Single changes to a minibinder against an HAD-IA family hydrolase

The target is an HAD-IA family hydrolase from Actinomycetes.

Target sequence: MRGLIVDYFGVLDGTDEDRENWRTIIAGAKANDVRLAVLSNEPEGPGADRVREDARQYGIDHVVLSGVIGVEKPESEAFLEAARTLELEPRECVMVDDAIENVLGAVQTGMIGVFYQIFDRAAVEIRGLLGLDETV

Starting binder sequence: SPYYYSKKPLTEEDMRELAFEVIDEDFPDAEDRDEIADKAIEELKKIGGDKYSANDPEDKREVKIQLKILILYFLLKQ

The two are predicted to dock like this:
């Protein structure tokens, strides 16, 4: 897989330990030429500004917000817009989200869906899909 | 083409075997195994299940991850 698209709330906004683990896997993905985006159902405002700032600190270059693009998850156009932003086909992208309806919406566009509950379980699937070493 | 190697598309039997593996590993208490597998396979075909190769281990991994999401969705809706 050549793209990693992640939800923010419930995925990237966790404990200090989970945030550090995410920084490590994101750095490994970038080193392996994986393109990264955040896809978040978030209106413009302070919440959107926080998503953008935290994405920047993670080193994620692309932030796709429902308040900007006018469509939201689980609508297929939200996932297609994220894939388009990465200049990838949906089939090249992994979508990570903590809401099953959003994961299914991504799967229905042809993406690989990862249902996020805890970092250690999701990370096994993500590393396998992205061709990363277990220790990344 | 001399560079062509045989791609074995996933058959319905292959998809069903993978679906039962997912059910046994992730949803062992599911009662309607045949129905759930059939529904998940139907959706897998719609999203391009024919692009996967039966003899590629990475394709099998991807298909199982897809089937896990499809099966989970149907279990939650029943």
């Amino acid at each position: 897989m050549r793209g990693l698209i992640v939800d923010y709330f419930g995925v990237l906004d966790g404990t200090d330990e989970d945030r550090e683990n995410w920084r490590t896997i994101i750095a490994g993905a970038k080193a392996n030429d994986v393109r990264l985006a955040v896809l978040s159902n978030e209106p413009e405002g302070p919440g959107a500004d926080r998503v953008r700032e935290d994405a920047r600190q993670y080193g994620i270059d692309h932030v796709v917000l429902s308040g900007v693009i006018g469509v939201e998850k689980p609508e297929s156009e939200a996932f297609l817009e994220a894939a388009r932003t990465l200049e990838l086909e949906p089939r090249e992208c992994v979508m990570v989200d903590d809401a099953i309806e959003n994961v299914l919406g991504a799967v229905q566009t042809g993406m690989i869906g990862v249902f996020y509950q805890i970092f250690d379980r999701a990370a096994v699937e993500i590393r396998g899909l992205l061709g990363l070493d277990e220790t990344v | 083409s001399p560079y062509y190697y045989s791609k074995k598309p996933l058959t319905e039997e292959d998809m069903r075997e993978l679906a039962f593996e997912v059910i046994d590993e992730d949803f062992p208490d599911a009662e309607d195994r045949d129905e759930i597998a059939d529904k998940a396979i139907e959706e897998l075909k719609k999203i391009g299940g024919d692009k996967y190769s039966a003899n590629d281990p990475e394709d099998k991994r991807e298909v199982k991850i897809q089937l896990k999401i499809l099966i989970l969705y149907f279990l939650l809706k029943q």

All structures here are computed, so every effect on binding is a prediction rather than a measurement.

By the model's reckoning, the Tyr52→Gln variant binds about as well as the starting design, which remains the best design so far. Tyr52, in a binder loop, only grazes target Ile112, and glutamine makes no lasting contact. Binder Gln66 also loses its hydrogen bond to the backbone of target Met111, which suggests that neither this bond nor the aromatic ring contributes much.

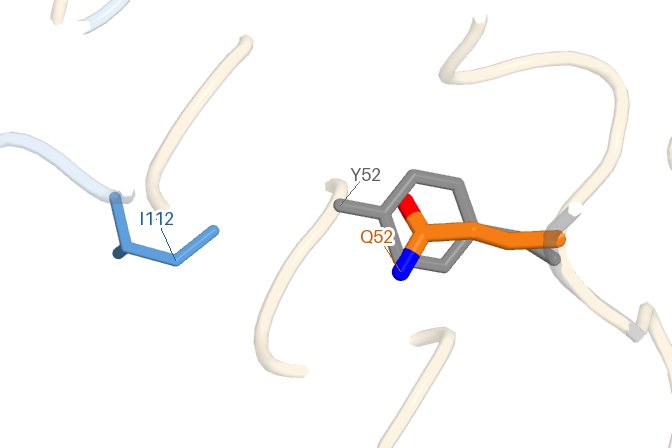
Tyr52→Gln near target Ile112, with the old side chain in gray, the new one in orange and the target residue in blue. Dashes in these pictures mark polar contacts in a single prediction; some don't hold up in repeat predictions, and the text doesn't count them.

With Tyr73→Phe, the binder's predicted hold on the target is neither tighter nor looser, and the change is not kept. Both rings rest against target Leu104 from the binder's third helix. Phenylalanine lacks only the hydroxyl, so the contact appears to rely on the nonpolar ring.

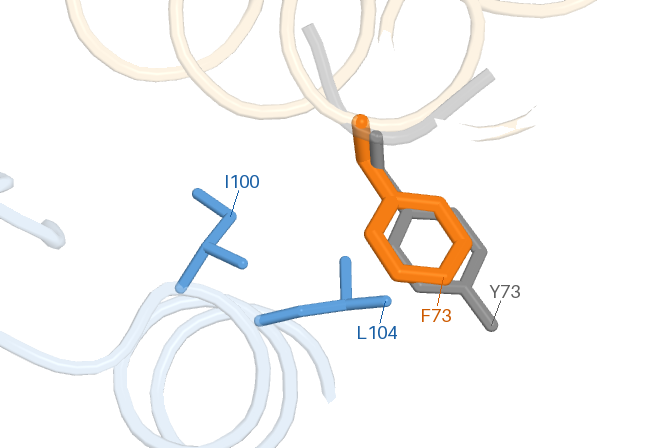
Tyr73→Phe with target Ile100 and Leu104.

Consider Glu42→Lys. Computed affinity is about level with that of the best design so far, so glutamate stays. Neither side chain at this position in the binder's second helix makes a persistent contact with the target, which probably explains why reversing the charge matters so little.

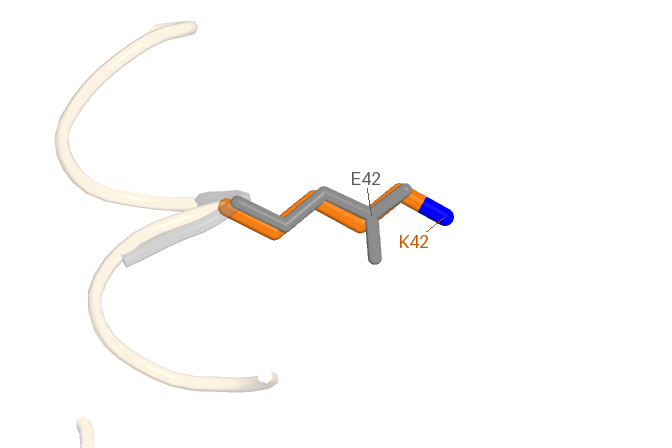
Glu42→Lys, with no target residue near enough to be drawn.

The Lys68→Met change is predicted to destabilize binding and is dropped. Lys68, in the binder's third helix, forms a salt bridge with target Glu125. Methionine has a similar reach but no charge, and the variant cannot be placed on the target with confidence. The charge pair may help fix the binder's position, although there is no reliable structure to show what happens without it.

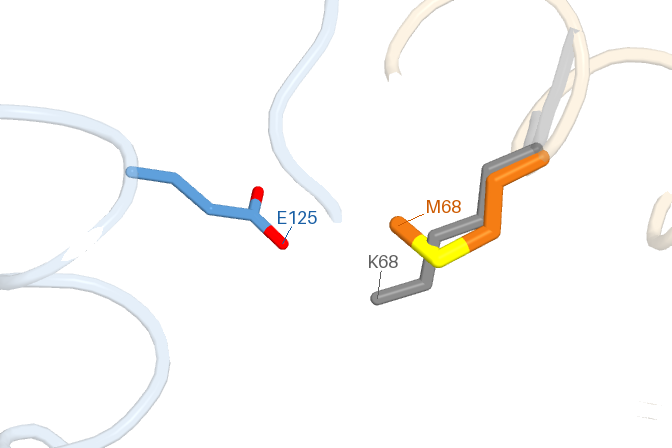
Lys68→Met with target Glu125.

The Gln66→Phe variant is expected to bind more weakly than the best design so far and is set aside. Gln66, also in the third helix, hydrogen-bonds to the backbone of target Met111 and lies against Ile112. Phenylalanine gives up the bond and spreads over target Val107, Gly110, Met111 and Ile112.

Elsewhere, binder Glu43 gains a hydrogen bond to target Gln108, and binder Glu62 and Tyr73 settle against target Ile112 and Ile100, respectively. Binder Ile65, however, loses target Leu129. The bulky ring may be shifting the helix into a poorer fit despite the added contacts.

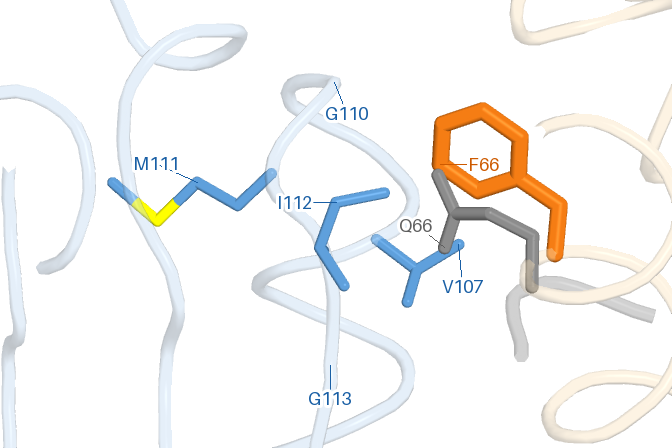
Gln66→Phe with target Val107, Gly110, Met111, Ile112 and Gly113.

The model rates Gln66→Leu a weaker binder than the best design so far, and it is not retained. The binder adopts a different orientation, in which leucine meets target Leu104, Val107 and Gln108 instead of Met111 and Ile112. Together with the phenylalanine result, this suggests that a sizable, wholly nonpolar side chain at position 66 disturbs how the helix sits.

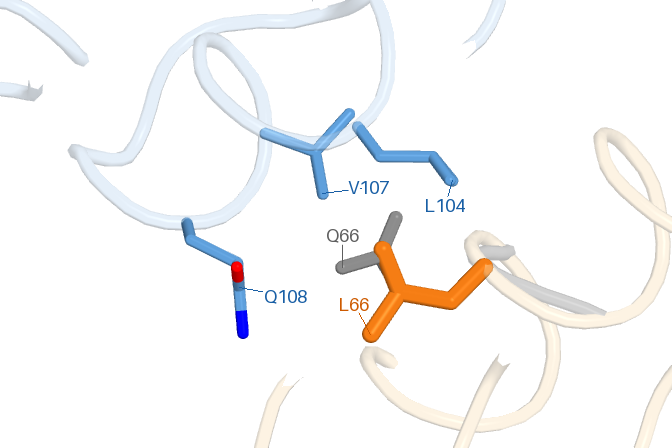
Gln66→Leu with target Leu104, Val107 and Gln108, the old binder overlaid on the new pose.

Leu72→Ile leaves the modelled grip on the target about the same, so leucine is retained. From the binder's third helix, both isomers nestle against target Ile100 and Phe115. This nonpolar patch seems to accept an aliphatic side chain of this size wherever it branches.

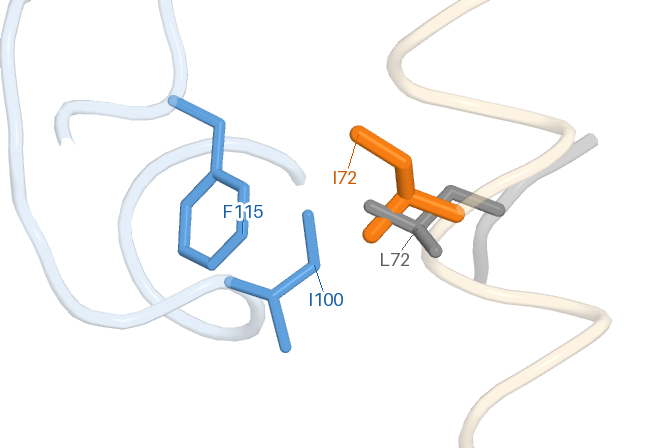
Leu72→Ile with target Ile100 and Phe115.

Consider Ile69→Trp. Predicted affinity falls far below that of the best design so far, and the change is discarded. Ile69, in the binder's third helix, fits against target Val103, Val107 and Gly113, where a target helix meets a strand. With tryptophan, no trustworthy bound arrangement emerges. The likely reason is that the indole is too large for this recess and keeps the surfaces from closing.

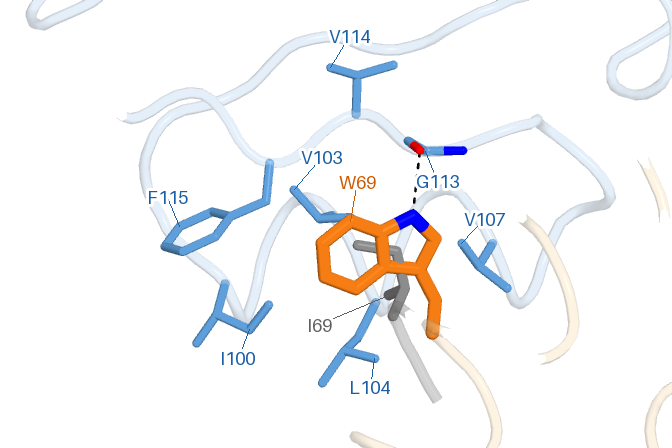
Ile69→Trp with target Ile100, Val103, Leu104, Val107, Gly113, Val114 and Phe115.

The Ile47→His change is computed to be neutral for binding and is not adopted. Histidine, like isoleucine, leans on target Gln108 from the binder's second helix, so this partly polar spot appears to tolerate a polar ring. The hydrogen bond from binder Gln66 to the target Met111 backbone again disappears at no evident cost.

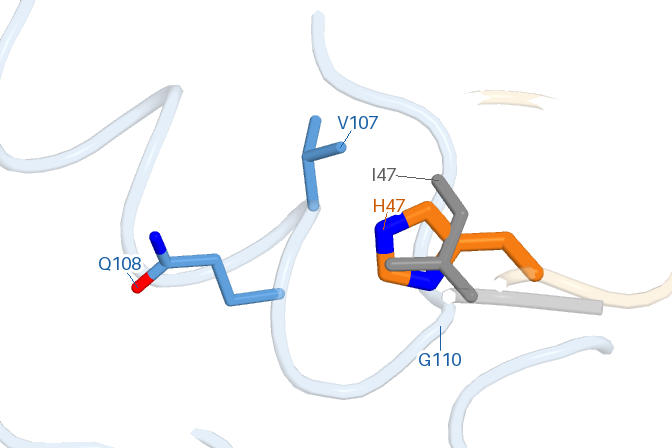
Ile47→His with target Val107, Gln108 and Gly110.

The Glu58→Leu variant is expected to bind on par with the best design so far, which is still the starting sequence. Glu58, in the binder's third helix, just skims target Gly128, and leucine finds no stable partner. A nonpolar side chain presumably adds little where it has no surface to cover.

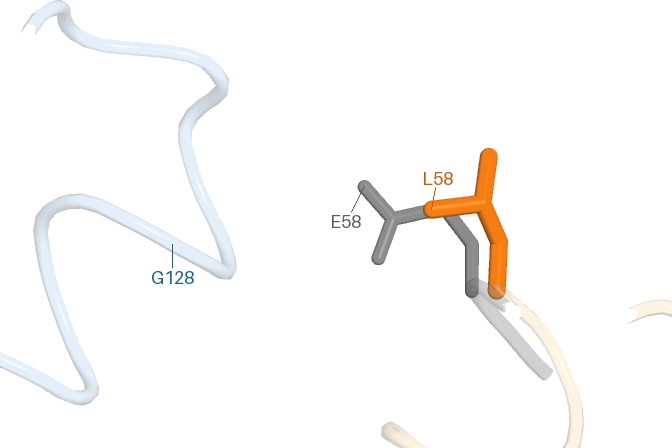
Glu58→Leu with target Gly128.

By the model's reckoning, Glu62→Ala binds more strongly than the starting design, and it becomes the best design so far. Glu62, in the binder's third helix, brushes target Met1, Ile112 and Leu129, while alanine keeps only light contact with Ile112 and Leu129. No new interaction accounts for the gain. Alanine may avoid the cost of holding a carboxylate beside nonpolar residues, and it also favors helix formation.

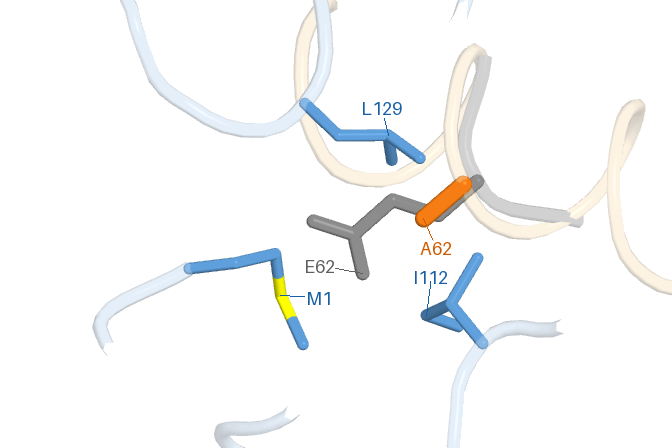
Glu62→Ala with target Met1, Ile112 and Leu129.

With Ile47→Val, the predicted hold on the target is tighter, and the change joins Ala62 in the best design so far. In this background, isoleucine in the binder's second helix touches target Val107 and Gln108, and the shorter valine keeps both. Binder Tyr52 also gains a hydrogen bond to the backbone of target Arg91. Valine may allow a closer approach than isoleucine or histidine, though the local contacts do not establish this.

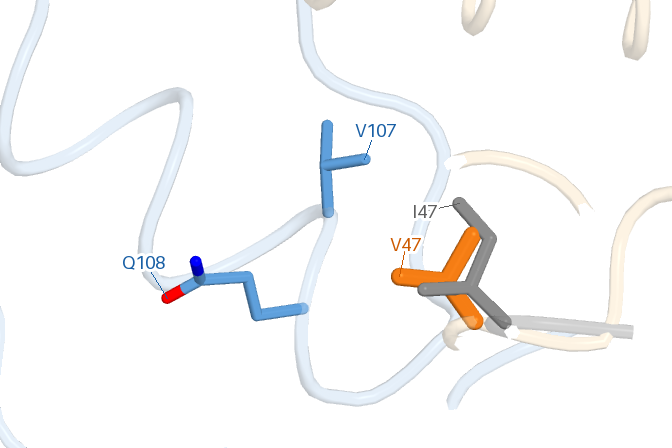
Ile47→Val with target Val107 and Gln108.

Consider Leu70→Phe. Modelled affinity is lower than that of the best design so far, so leucine stays. Leu70, in the binder's third helix, contacts target Val107, and phenylalanine extends to Leu104 as well. However, binder Val47 loses Val107, and the hydrogen bond from binder Tyr52 to the target Arg91 backbone is gone. The larger ring appears to gain its contact by crowding out a neighbor.

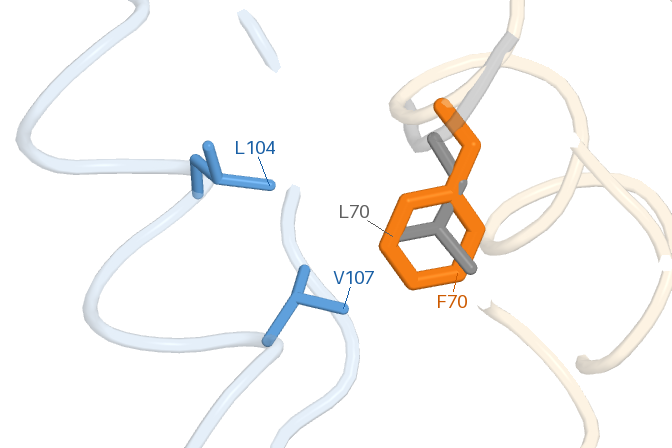
Leu70→Phe with target Leu104 and Val107.

The Gln66→Thr change is predicted to stabilize binding and is carried forward with Val47 and Ala62. Threonine gives up glutamine's hydrogen bond to the target Met111 backbone and only lightly touches target Val107 and Ile112. Binder Arg61 gains contact with target Leu129, while binder Leu70 loses target Val107 and binder Tyr52 loses its bond to the target Arg91 backbone.

This mixed exchange does not clearly explain the gain. Given the earlier results for phenylalanine and leucine, both tested in the starting design, a compact side chain here may simply let the third helix seat better.

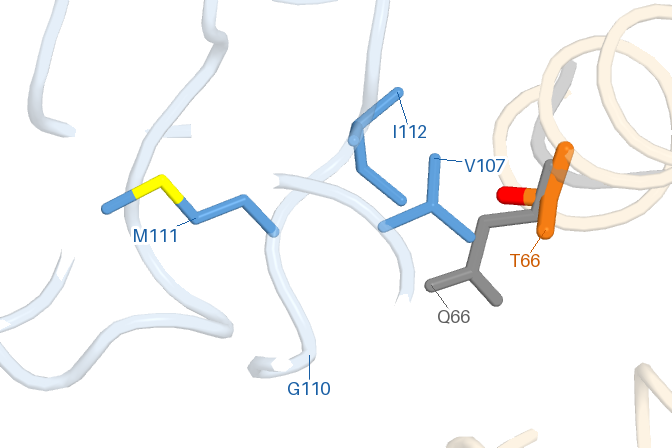
Gln66→Thr with target Val107, Gly110, Met111 and Ile112.

The Tyr73→Trp variant is expected to match the best design so far in binding and is not taken forward. Tyrosine lies against target Leu104, whereas tryptophan also reaches Ile100 and Glu101. All the aromatic residues tested here fare alike, which suggests that the position has room to spare and that covering Leu104 is enough.

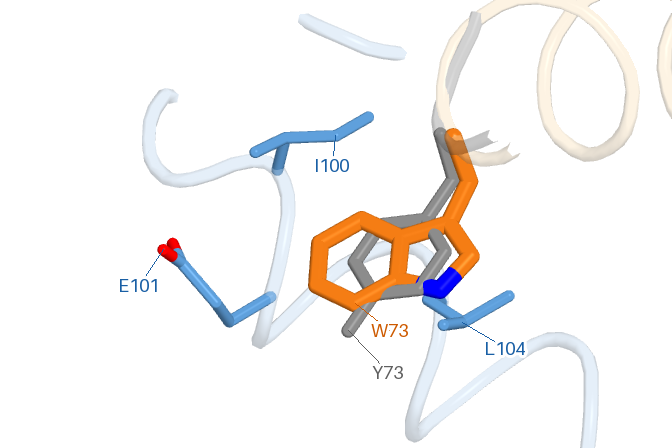
Tyr73→Trp with target Ile100, Glu101 and Leu104.

The model judges Lys51→Glu about as good a binder as the best design so far, and lysine remains. Lys51, in a binder loop, sits near the similarly charged target Arg91, and glutamate turns this pairing into a salt bridge. The contacts alone do not explain the lack of benefit. Water may screen the charges here, or the cost of ordering the side chains may offset their attraction.

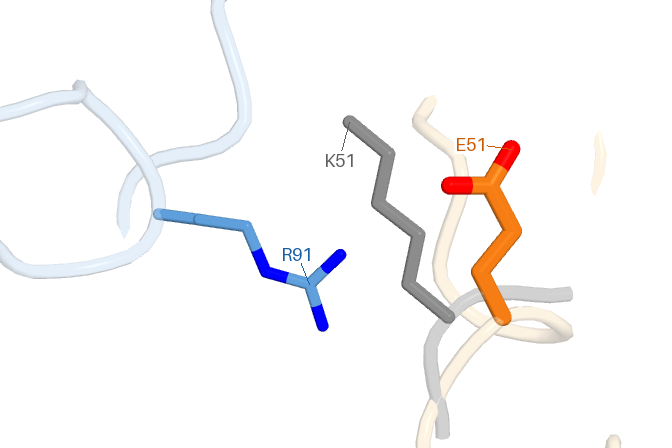
Lys51→Glu with target Arg91.

The best design overall carries Ile47→Val + Glu62→Ala + Gln66→Thr. It is predicted to bind far more strongly than the starting design, and its interface is modelled with confidence.

Final binder sequence: SPYYYSKKPLTEEDMRELAFEVIDEDFPDAEDRDEIADKAIEELKKVGGDKYSANDPEDKRAVKITLKILILYFLLKQ

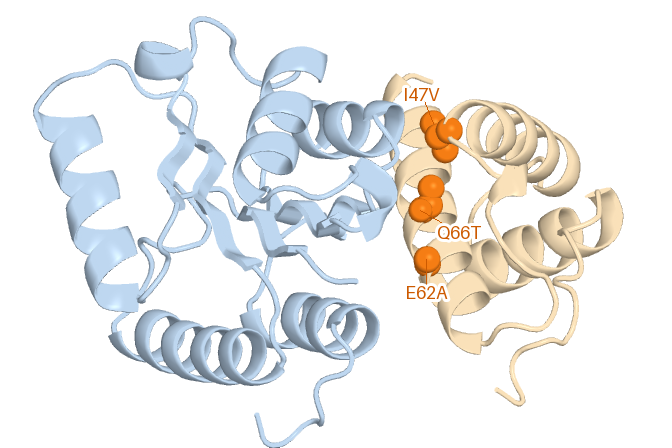
The final complex, with the target in pale blue, the binder in pale orange and the side chains that differ from the start as orange spheres.

For this target, the predictions favor a helix that lays nonpolar side chains along a largely nonpolar surface. Binder Ile69 fits against target Val103, Val107 and Gly113, a site that appears to need a medium-sized side chain. Binder position 72 takes leucine or isoleucine against target Ile100 and Phe115, and position 73 takes phenylalanine, tyrosine or tryptophan over target Leu104. Binder Arg61, Ile65 and Leu76, which are never varied, extend the interface to target Gly128 and Leu129, to Ile112, Glu125 and Leu129, and to Ile100, respectively. A positive charge is favored at binder position 68, opposite target Glu125.

Around this core, the predictions favor small side chains on the binder: valine at 47 beside target Val107 and Gln108, alanine at 62 against target Ile112, and threonine at 66. They disfavor tryptophan at 69, phenylalanine at 70, phenylalanine or leucine at 66, and replacing Lys68 with uncharged methionine. The changes tested at peripheral binder positions 42, 51, 52 and 58 make little computed difference, even when a salt bridge forms. Predicted affinity here appears to depend more on a close, uncrowded fit than on adding contacts.